The surface this nanobody covers is mostly helical, with loops at its edges, and mixes exposed aromatic side chains with charged ones. It belongs to an aminoglycoside phosphotransferase domain-containing protein from the Colletotrichum destructivum species complex. All structures and binding effects described here are computed, and none has been measured.

Target sequence: MTIDSLWPTLDETTKQRYVKRAVDICKELNAAATGTSISGVDGGVLSELYLEADGDCSPQTLRKTSLALGMDCSRLVFYHCDMGPTNFLFDPVDHSAGVIDWEMAGFVPLEWVRTKYRVSAGFNLCGGDQLDYRRRVQACLGEEGFTDVSSAFMEMSNKKFLAREQK

Starting nanobody: QVQLQESGGGLVQPGGSLRLSCAASGSISDINVMGWYRQTPGNQRELVATISNTGETNYADSLKGRFTISRENAENTVYLQMNSLKPEDTAIYYCKYLGVGRYYNLYDYWGQGTQVTVSS

Predicted starting complex, target first:
């Protein structure tokens, strides 16, 4: 079952276990491979709309956005990019985990791993406290030594939105 | 979905003051901009002021200094303090919420509008 469907039925201990498992998977992916451009697994376009500019997700554009946000682009790590609560599966009996929908997998700056959990509405739960899952994952990543550029991302996004509203 | 509740409009004499409020509820995104627009009959809605969830503000040039936008994040409520009101400020004032969806897509919601009338 997905984390999204399970979440309302989980006690605090099980929620923390599943969040820790998500963080461990992020770390395992990051350790499994490194890349030289911000791109998909086969070198193709990584459609990371959070880092695009003017409809462009080319590796050059994603790198430019990433550098502007203060992310370190000298070391790129492997990441799923879409590891929200609908792409995580757990068996509620034996607590085994699975991850699905790898279409967004590719190479990104390490700071993007934690940053996306802070800023992506796509990682919200469908109901209840909609931020609960992704905020717990972001916090746990911080405890594991991940940093993020979420403040810079929000500032960039707000400036873009305010500029749009002035027209 | 986001719902907006506006209040604080009404009739006031020239030189007077009004404070508008707009409370947002529902599926509030972490990245959002709220603001006020106004409209007179036969004209397009015009920007009055906006404020981001981090407190960055923007004003129409002609209204800066008389109008002040502020925000209470704990309640997702924005306020427009309107001072030194003039008859030309008479309009319907609309609250707007601009948020971000799961694919970094922009969406907006509008309030129902509240009438402000400045006349002697």
């Amino acid at each position: 079952m997905t984390i999204d469907s399970l979440w309302p039925t989980l006690d605090e201990t099980t929620k923390q276990r599943y969040v820790k498992r998500a963080v461990d998977i992020c770390k395992e992916l990051n350790a499994a491979a490194t890349g030289t451009s911000i791109s998909g697994v086969d070198g193709g376009v990584l459609s990371e709309l959070y880092l695009e500019a003017d409809g462009d997700c080319s590796p050059q554009t994603l790198r430019k956005t990433s550098l502007a946000l203060g992310m370190d682009c000298s070391r790129l790590v492997f990441y799923h990019c879409d590891m929200g609560p609908t792409n995580f599966l757990f068996d509620p009996v034996d607590h085994s985990a699975g991850v699905i929908d790898w279409e967004m997998a590719g190479f990104v700056p390490l700071e993007w791993v934690r940053t996306k959990y802070r800023v992506s509405a796509g990682f919200n739960l469908c109901g209840g406290d909609q931020l609960d899952y992704r905020r717990r994952v972001q916090a746990c990543l911080g405890e594991e030594g991940f940093t993020d550029v979420s403040s810079a991302f929000m500032e960039m996004s707000n400036k873009k939105f305010l500029a749009r509203e002035q027209k | 979905q986001v719902q907006l509740q506006e209040s604080g409009g009404g009739l006031v004499q020239p030189g007077g003051s009004l404070r508008l409020s707009c409370a947002a509820s529902g599926s509030i995104s972490d990245i959002n901009v709220m603001g006020w627009y106004r409209q007179t009959p036969g004209n397009q809605r015009e920007l009055v002021a906006t404020i981001s969830n981090t407190g960055e503000t923007n004003y129409a040039d002609s209204l800066k200094g008389r109008f002040t936008i502020s925000r209470e994040n704990a309640e997702n409520t924005v306020y427009l303090q309107m001072n030194s009101l003039k008859p030309e400020d008479t309009a319907i004032y609309y609250c707007k919420y601009l948020g971000v969806g799961r694919y970094y897509n922009l969406y907006d919601y509008w309030g129902q509008g509240t009438q402000v009338t400045v006349s002697s």

Numbering runs sequentially along each chain, without an antibody scheme. Each step makes a substitution in the reference, the best design so far.

We begin with tyrosine in place of Ile31, a CDR1 residue lying against the target's Phe153, Met154, Ser157 and Phe161. The variant is predicted to bind far more weakly. No reliable pose emerges, and the longer, rigid side chain may simply not fit where isoleucine sat.

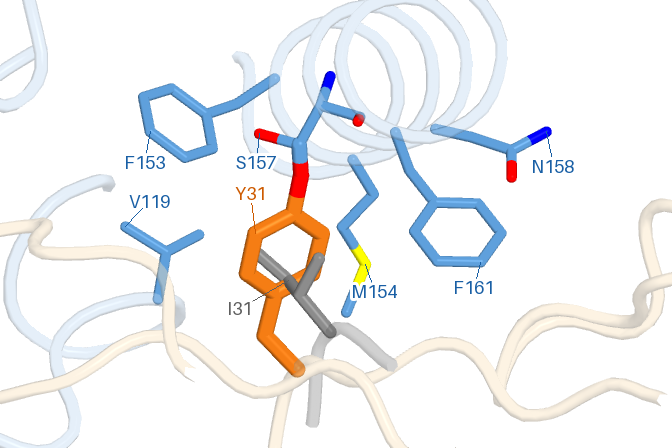
Tyrosine in place of Ile31 near target Phe153, Met154 and Phe161, with the old side chain gray, the new one orange and target residues blue. Dashes in these pictures mark polar contacts in a single prediction; the text follows the consensus of the predictions, so the two can differ.

Next comes leucine in place of Tyr104. This CDR3 tyrosine contacts the target's Leu49, Tyr50, Phe153, Ser157 and Phe161, and hydrogen-bonds to Ser157. Predicted affinity falls sharply, and the binder's placement becomes uncertain. Leucine is hydrophobic, but probably cannot stand in for a broad ring with a polar tip.

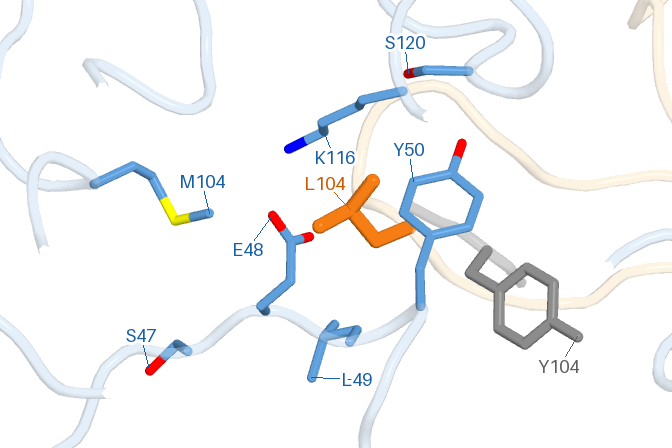
Leucine in place of Tyr104, with target Leu49, Tyr50 and Ser120.

In CDR2, leucine goes in place of Ser52, which rests against the target's Asn158. This design scores far below the reference and has no dependable pose. A branched, nonpolar group may sit badly beside that amide, though there are no new contacts to confirm it.

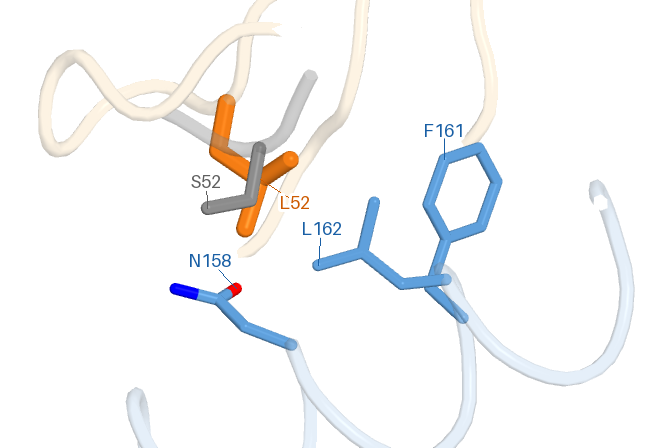
Leucine in place of Ser52, with target Asn158, Phe161 and Leu162.

Valine in place of Leu98 shortens a CDR3 side chain that touches the target's Phe161 and Glu165. The variant is predicted to bind more tightly and becomes the reference. Valine itself only grazes Arg164 and Glu165, but the binder's Thr50 and Lys96 now pack against Glu165, and its Tyr103 against the target's Leu49. The smaller residue may let its neighbours settle closer, although binder Ser27 loses a hydrogen bond to target Gln130.

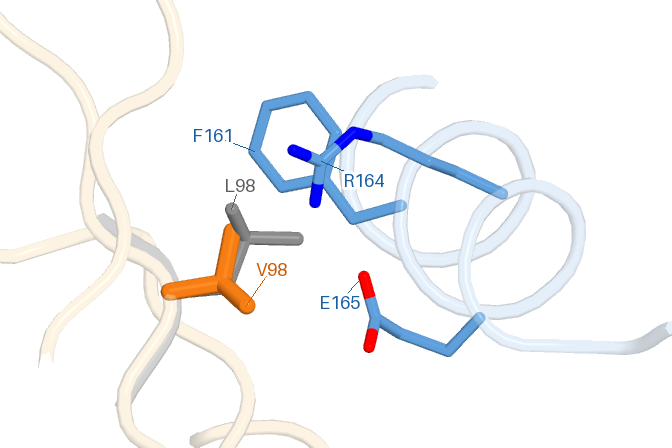
Valine in place of Leu98, with target Phe161, Arg164 and Glu165.

With Val98 carried forward, isoleucine goes in place of Tyr104, which here contacts the target's Tyr50, Phe153 and Phe161 and still hydrogen-bonds to Ser157. The modelled interaction gets much weaker, with no trustworthy pose. Like leucine, isoleucine lacks both ring and hydroxyl, which is the likely trouble.

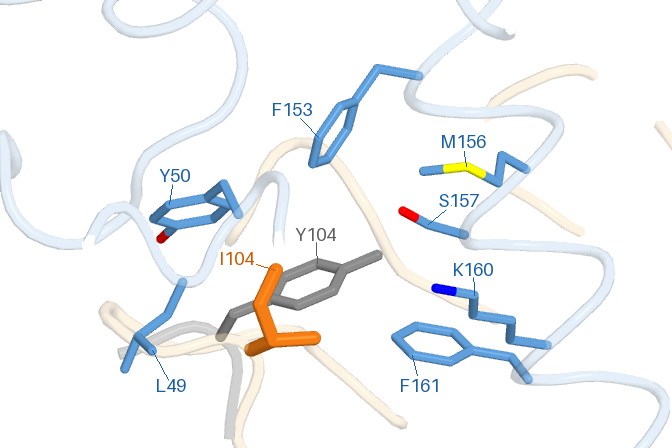
Isoleucine in place of Tyr104, with target Tyr50, Phe153, Ser157 and Phe161.

Lysine in place of Tyr104 offers the same aromatic neighbours and serine a long, charged chain. It is predicted to bind much worse, and the complex again has no settled arrangement. Reach and a hydrogen-bond donor are apparently not enough, and burying a charge there may be costly.

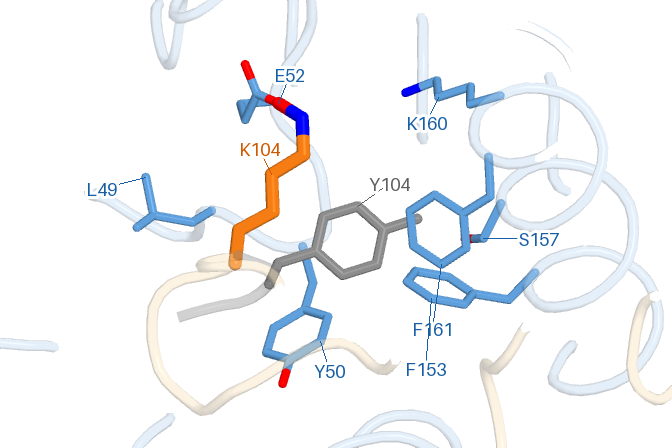
Lysine in place of Tyr104, with target Tyr50, Phe153, Ser157 and Phe161.

Back in CDR1, tryptophan goes in place of Val33, which touches the target's Phe161 and Leu162. Predicted affinity rises, and Trp33 joins the reference. The indole lies against Ser157, Asn158 and Phe161 and hydrogen-bonds to Asn158, so it plausibly suits a patch that is part polar and part aromatic. The packing around it also changes: the binder's Thr50 and Val98 gain contact with Phe161, while its Ile31 leaves that ring and its Ser52 draws away from Asn158.

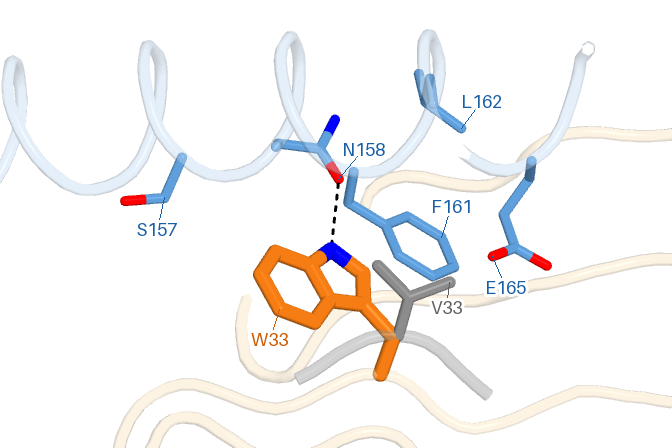
Tryptophan in place of Val33, with target Ser157, Asn158, Phe161 and Leu162.

Glycine in place of Lys96 removes a CDR3 charge that forms a salt bridge with the target's Glu165 but also sits near the like-charged Arg164. The variant scores far below the reference and cannot be placed with confidence. Losing the salt bridge probably outweighs any relief from repulsion, and glycine may also loosen the base of the loop.

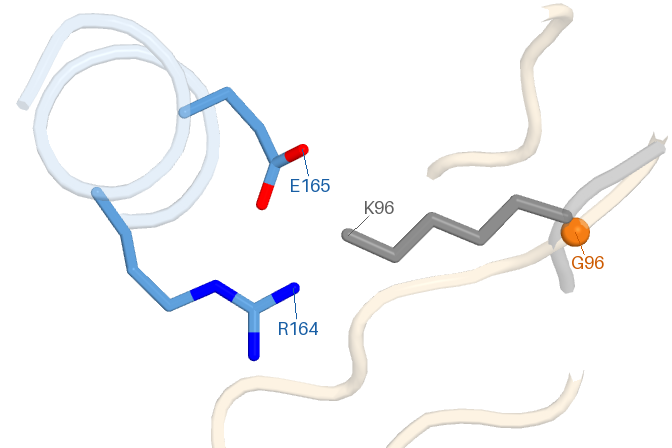
Glycine in place of Lys96, laid onto the earlier pose, with target Arg164 and Glu165.

Arginine then goes in place of Ser52, which by now only brushes the target's Asn158. Predicted affinity is essentially unchanged, and serine stays. The arginine packs against Met154 and Asn158 and hydrogen-bonds to Ser157 and the Met154 backbone. These gains may be offset by binder Asp30 losing its salt bridge to target Arg118, and binder Ile31 its packing on Val119 and Phe153. Size alone seems not to explain the earlier leucine result, though that reference lacked Trp33.

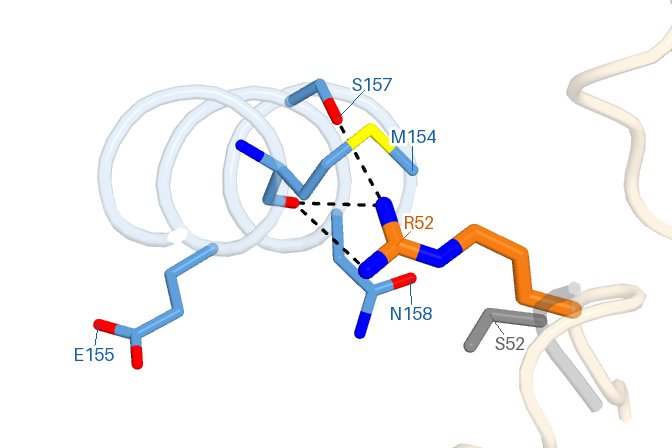
Arginine in place of Ser52, with target Met154, Ser157 and Asn158.

Valine in place of Lys96 puts a small hydrophobic group where the lysine pairs with the target's Glu165, beside Arg164. The modelled interaction becomes far weaker. The pose shifts, valine makes only slight contact with Phe161, and the binder's framework Tyr37 loses its own hydrogen bond to Glu165. Together with the glycine result, this suggests that the charge pair helps hold the nanobody in register.

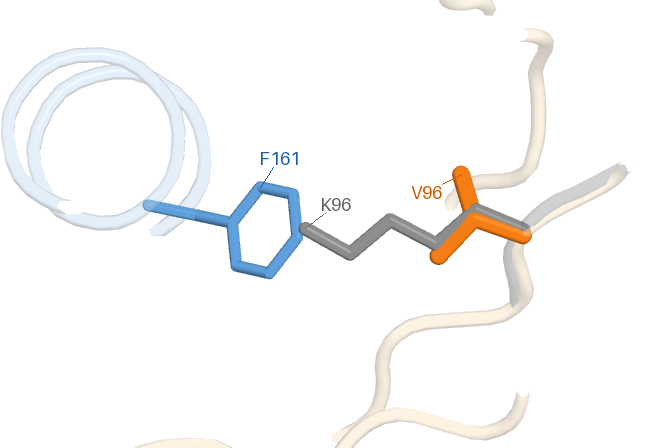
Valine in place of Lys96 near target Phe161, with the old binder laid onto the new pose.

Isoleucine in place of Tyr104 returns, now alongside Trp33. In this reference the tyrosine touches the target's Leu49, Tyr50, Phe153, Ser157 and Lys160, keeping its hydrogen bond to Ser157. The variant is predicted to bind far more weakly. Isoleucine packs against Phe153, Met156 and Ser157 but makes no hydrogen bond and no longer reaches Tyr50, and binder Gly101 loses its backbone bond to that residue too. The tyrosine seems to tie the target's loop and helix to CDR3.

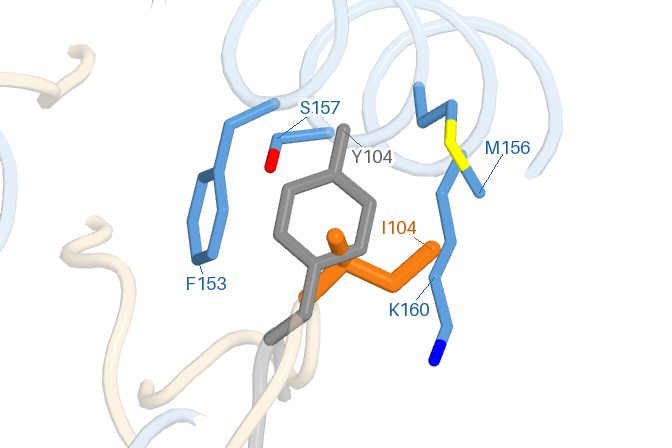
Isoleucine in place of Tyr104 near target Phe153, Met156 and Ser157, with the old binder laid onto the new pose.

Threonine in place of Ser27 adds a methyl group to a CDR1 residue that scarcely meets the target's Gln130. The design scores about level with the reference and is not kept. Threonine is just as loosely engaged, as one might expect at the rim, and a new hydrogen bond from binder Glu56 to target Asn158 brings no evident benefit.

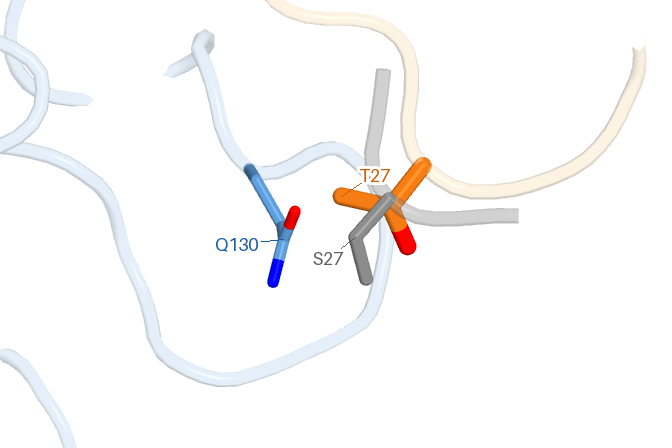
Threonine in place of Ser27, with target Gln130.

In CDR3, arginine goes in place of Gly101, whose contact with the target's Tyr50 is a backbone hydrogen bond. Predicted affinity drops steeply. The arginine hardly touches Tyr50, and both that bond and the one from neighbouring binder Arg102 disappear. The loop probably needs glycine's small size or backbone freedom to make this approach.

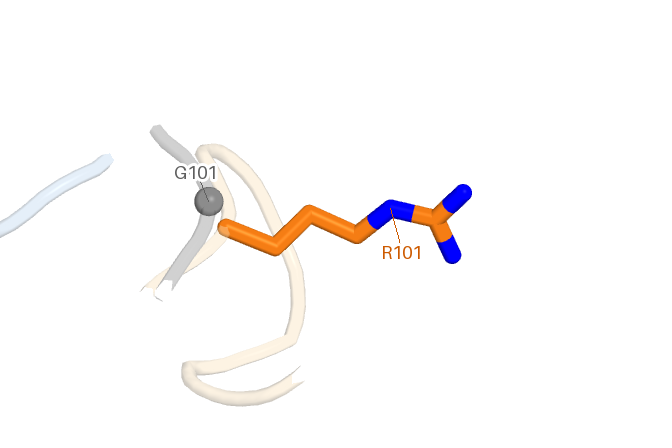
Arginine in place of Gly101, with the old binder laid onto the new pose.

Phenylalanine in place of Leu106 enlarges a CDR3 side chain lying against the target's Phe161 and Arg164. The variant is predicted to bind better and becomes the reference. The ring keeps those partners and adds Lys160, while binder Ile31 loses touch with target Val119, and binder Tyr104 with target Leu49. A flat aromatic face likely fits well among another ring and the long stems of basic side chains.

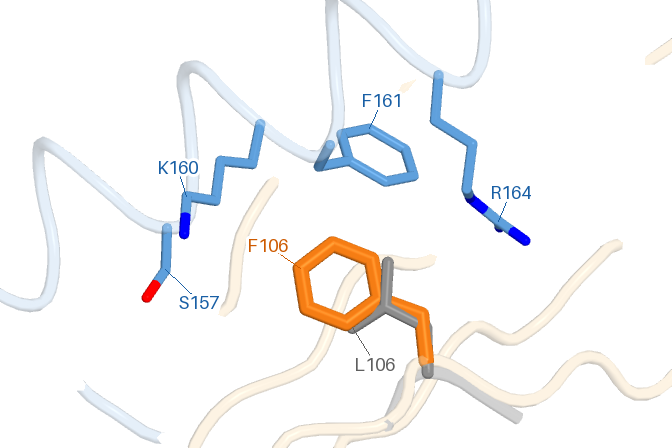
Phenylalanine in place of Leu106, with target Lys160, Phe161 and Arg164.

Serine in place of Asn53 alters a CDR2 residue that began with a hydrogen bond to the target's Asn158 but now has no persistent partner. The modelled interaction stays much the same, so asparagine remains. Serine finds no steady partner either, which probably accounts for the indifference, even though binder Ile31 regains contact with target Val119.

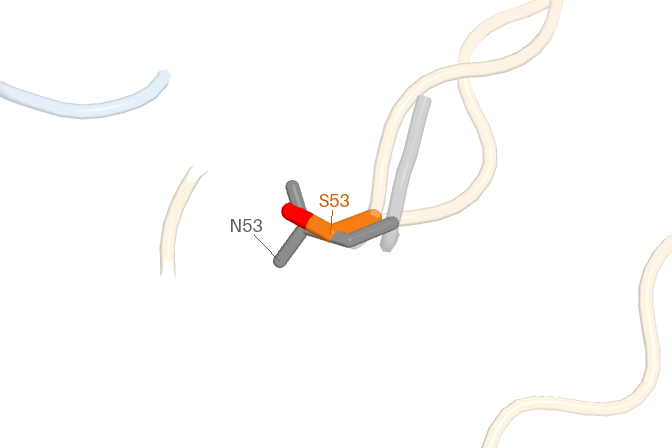
Serine in place of Asn53.

The best design overall carries Trp33, Val98 and Phe106. It is predicted to bind far more tightly than the starting nanobody, and its interface is modelled with confidence.

Final nanobody: QVQLQESGGGLVQPGGSLRLSCAASGSISDINWMGWYRQTPGNQRELVATISNTGETNYADSLKGRFTISRENAENTVYLQMNSLKPEDTAIYYCKYVGVGRYYNFYDYWGQGTQVTVSS

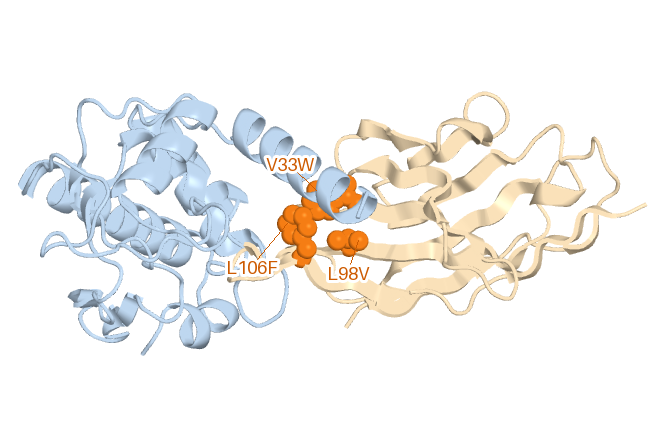
The final complex, with the target pale blue, the binder pale orange and the side chains that differ from the start as orange spheres.

The predictions favor a binder that surrounds the target's Phe161 with well-fitted side chains: tryptophan at 33, which also hydrogen-bonds to Asn158, a compact valine at 98, and phenylalanine at 106, extending to Lys160 and Arg164. They favor keeping binder Tyr104 against the target's Tyr50, Phe153 and Ser157, and Gly101 where the CDR3 backbone meets Tyr50. The target's Glu165 is best met by Lys96, supported by binder Tyr37. The binder's Asp30 pairs with target Arg118 and Arg135, and its Asp108 with Arg164, though neither aspartate was varied.

The substitutions to avoid, by these predictions, are aliphatic residues or lysine at binder position 104, small uncharged residues at 96, arginine at 101, and, at least in the starting design, tyrosine at 31 and leucine at 52. Conservative changes at the peripheral positions 27 and 53 make little computed difference.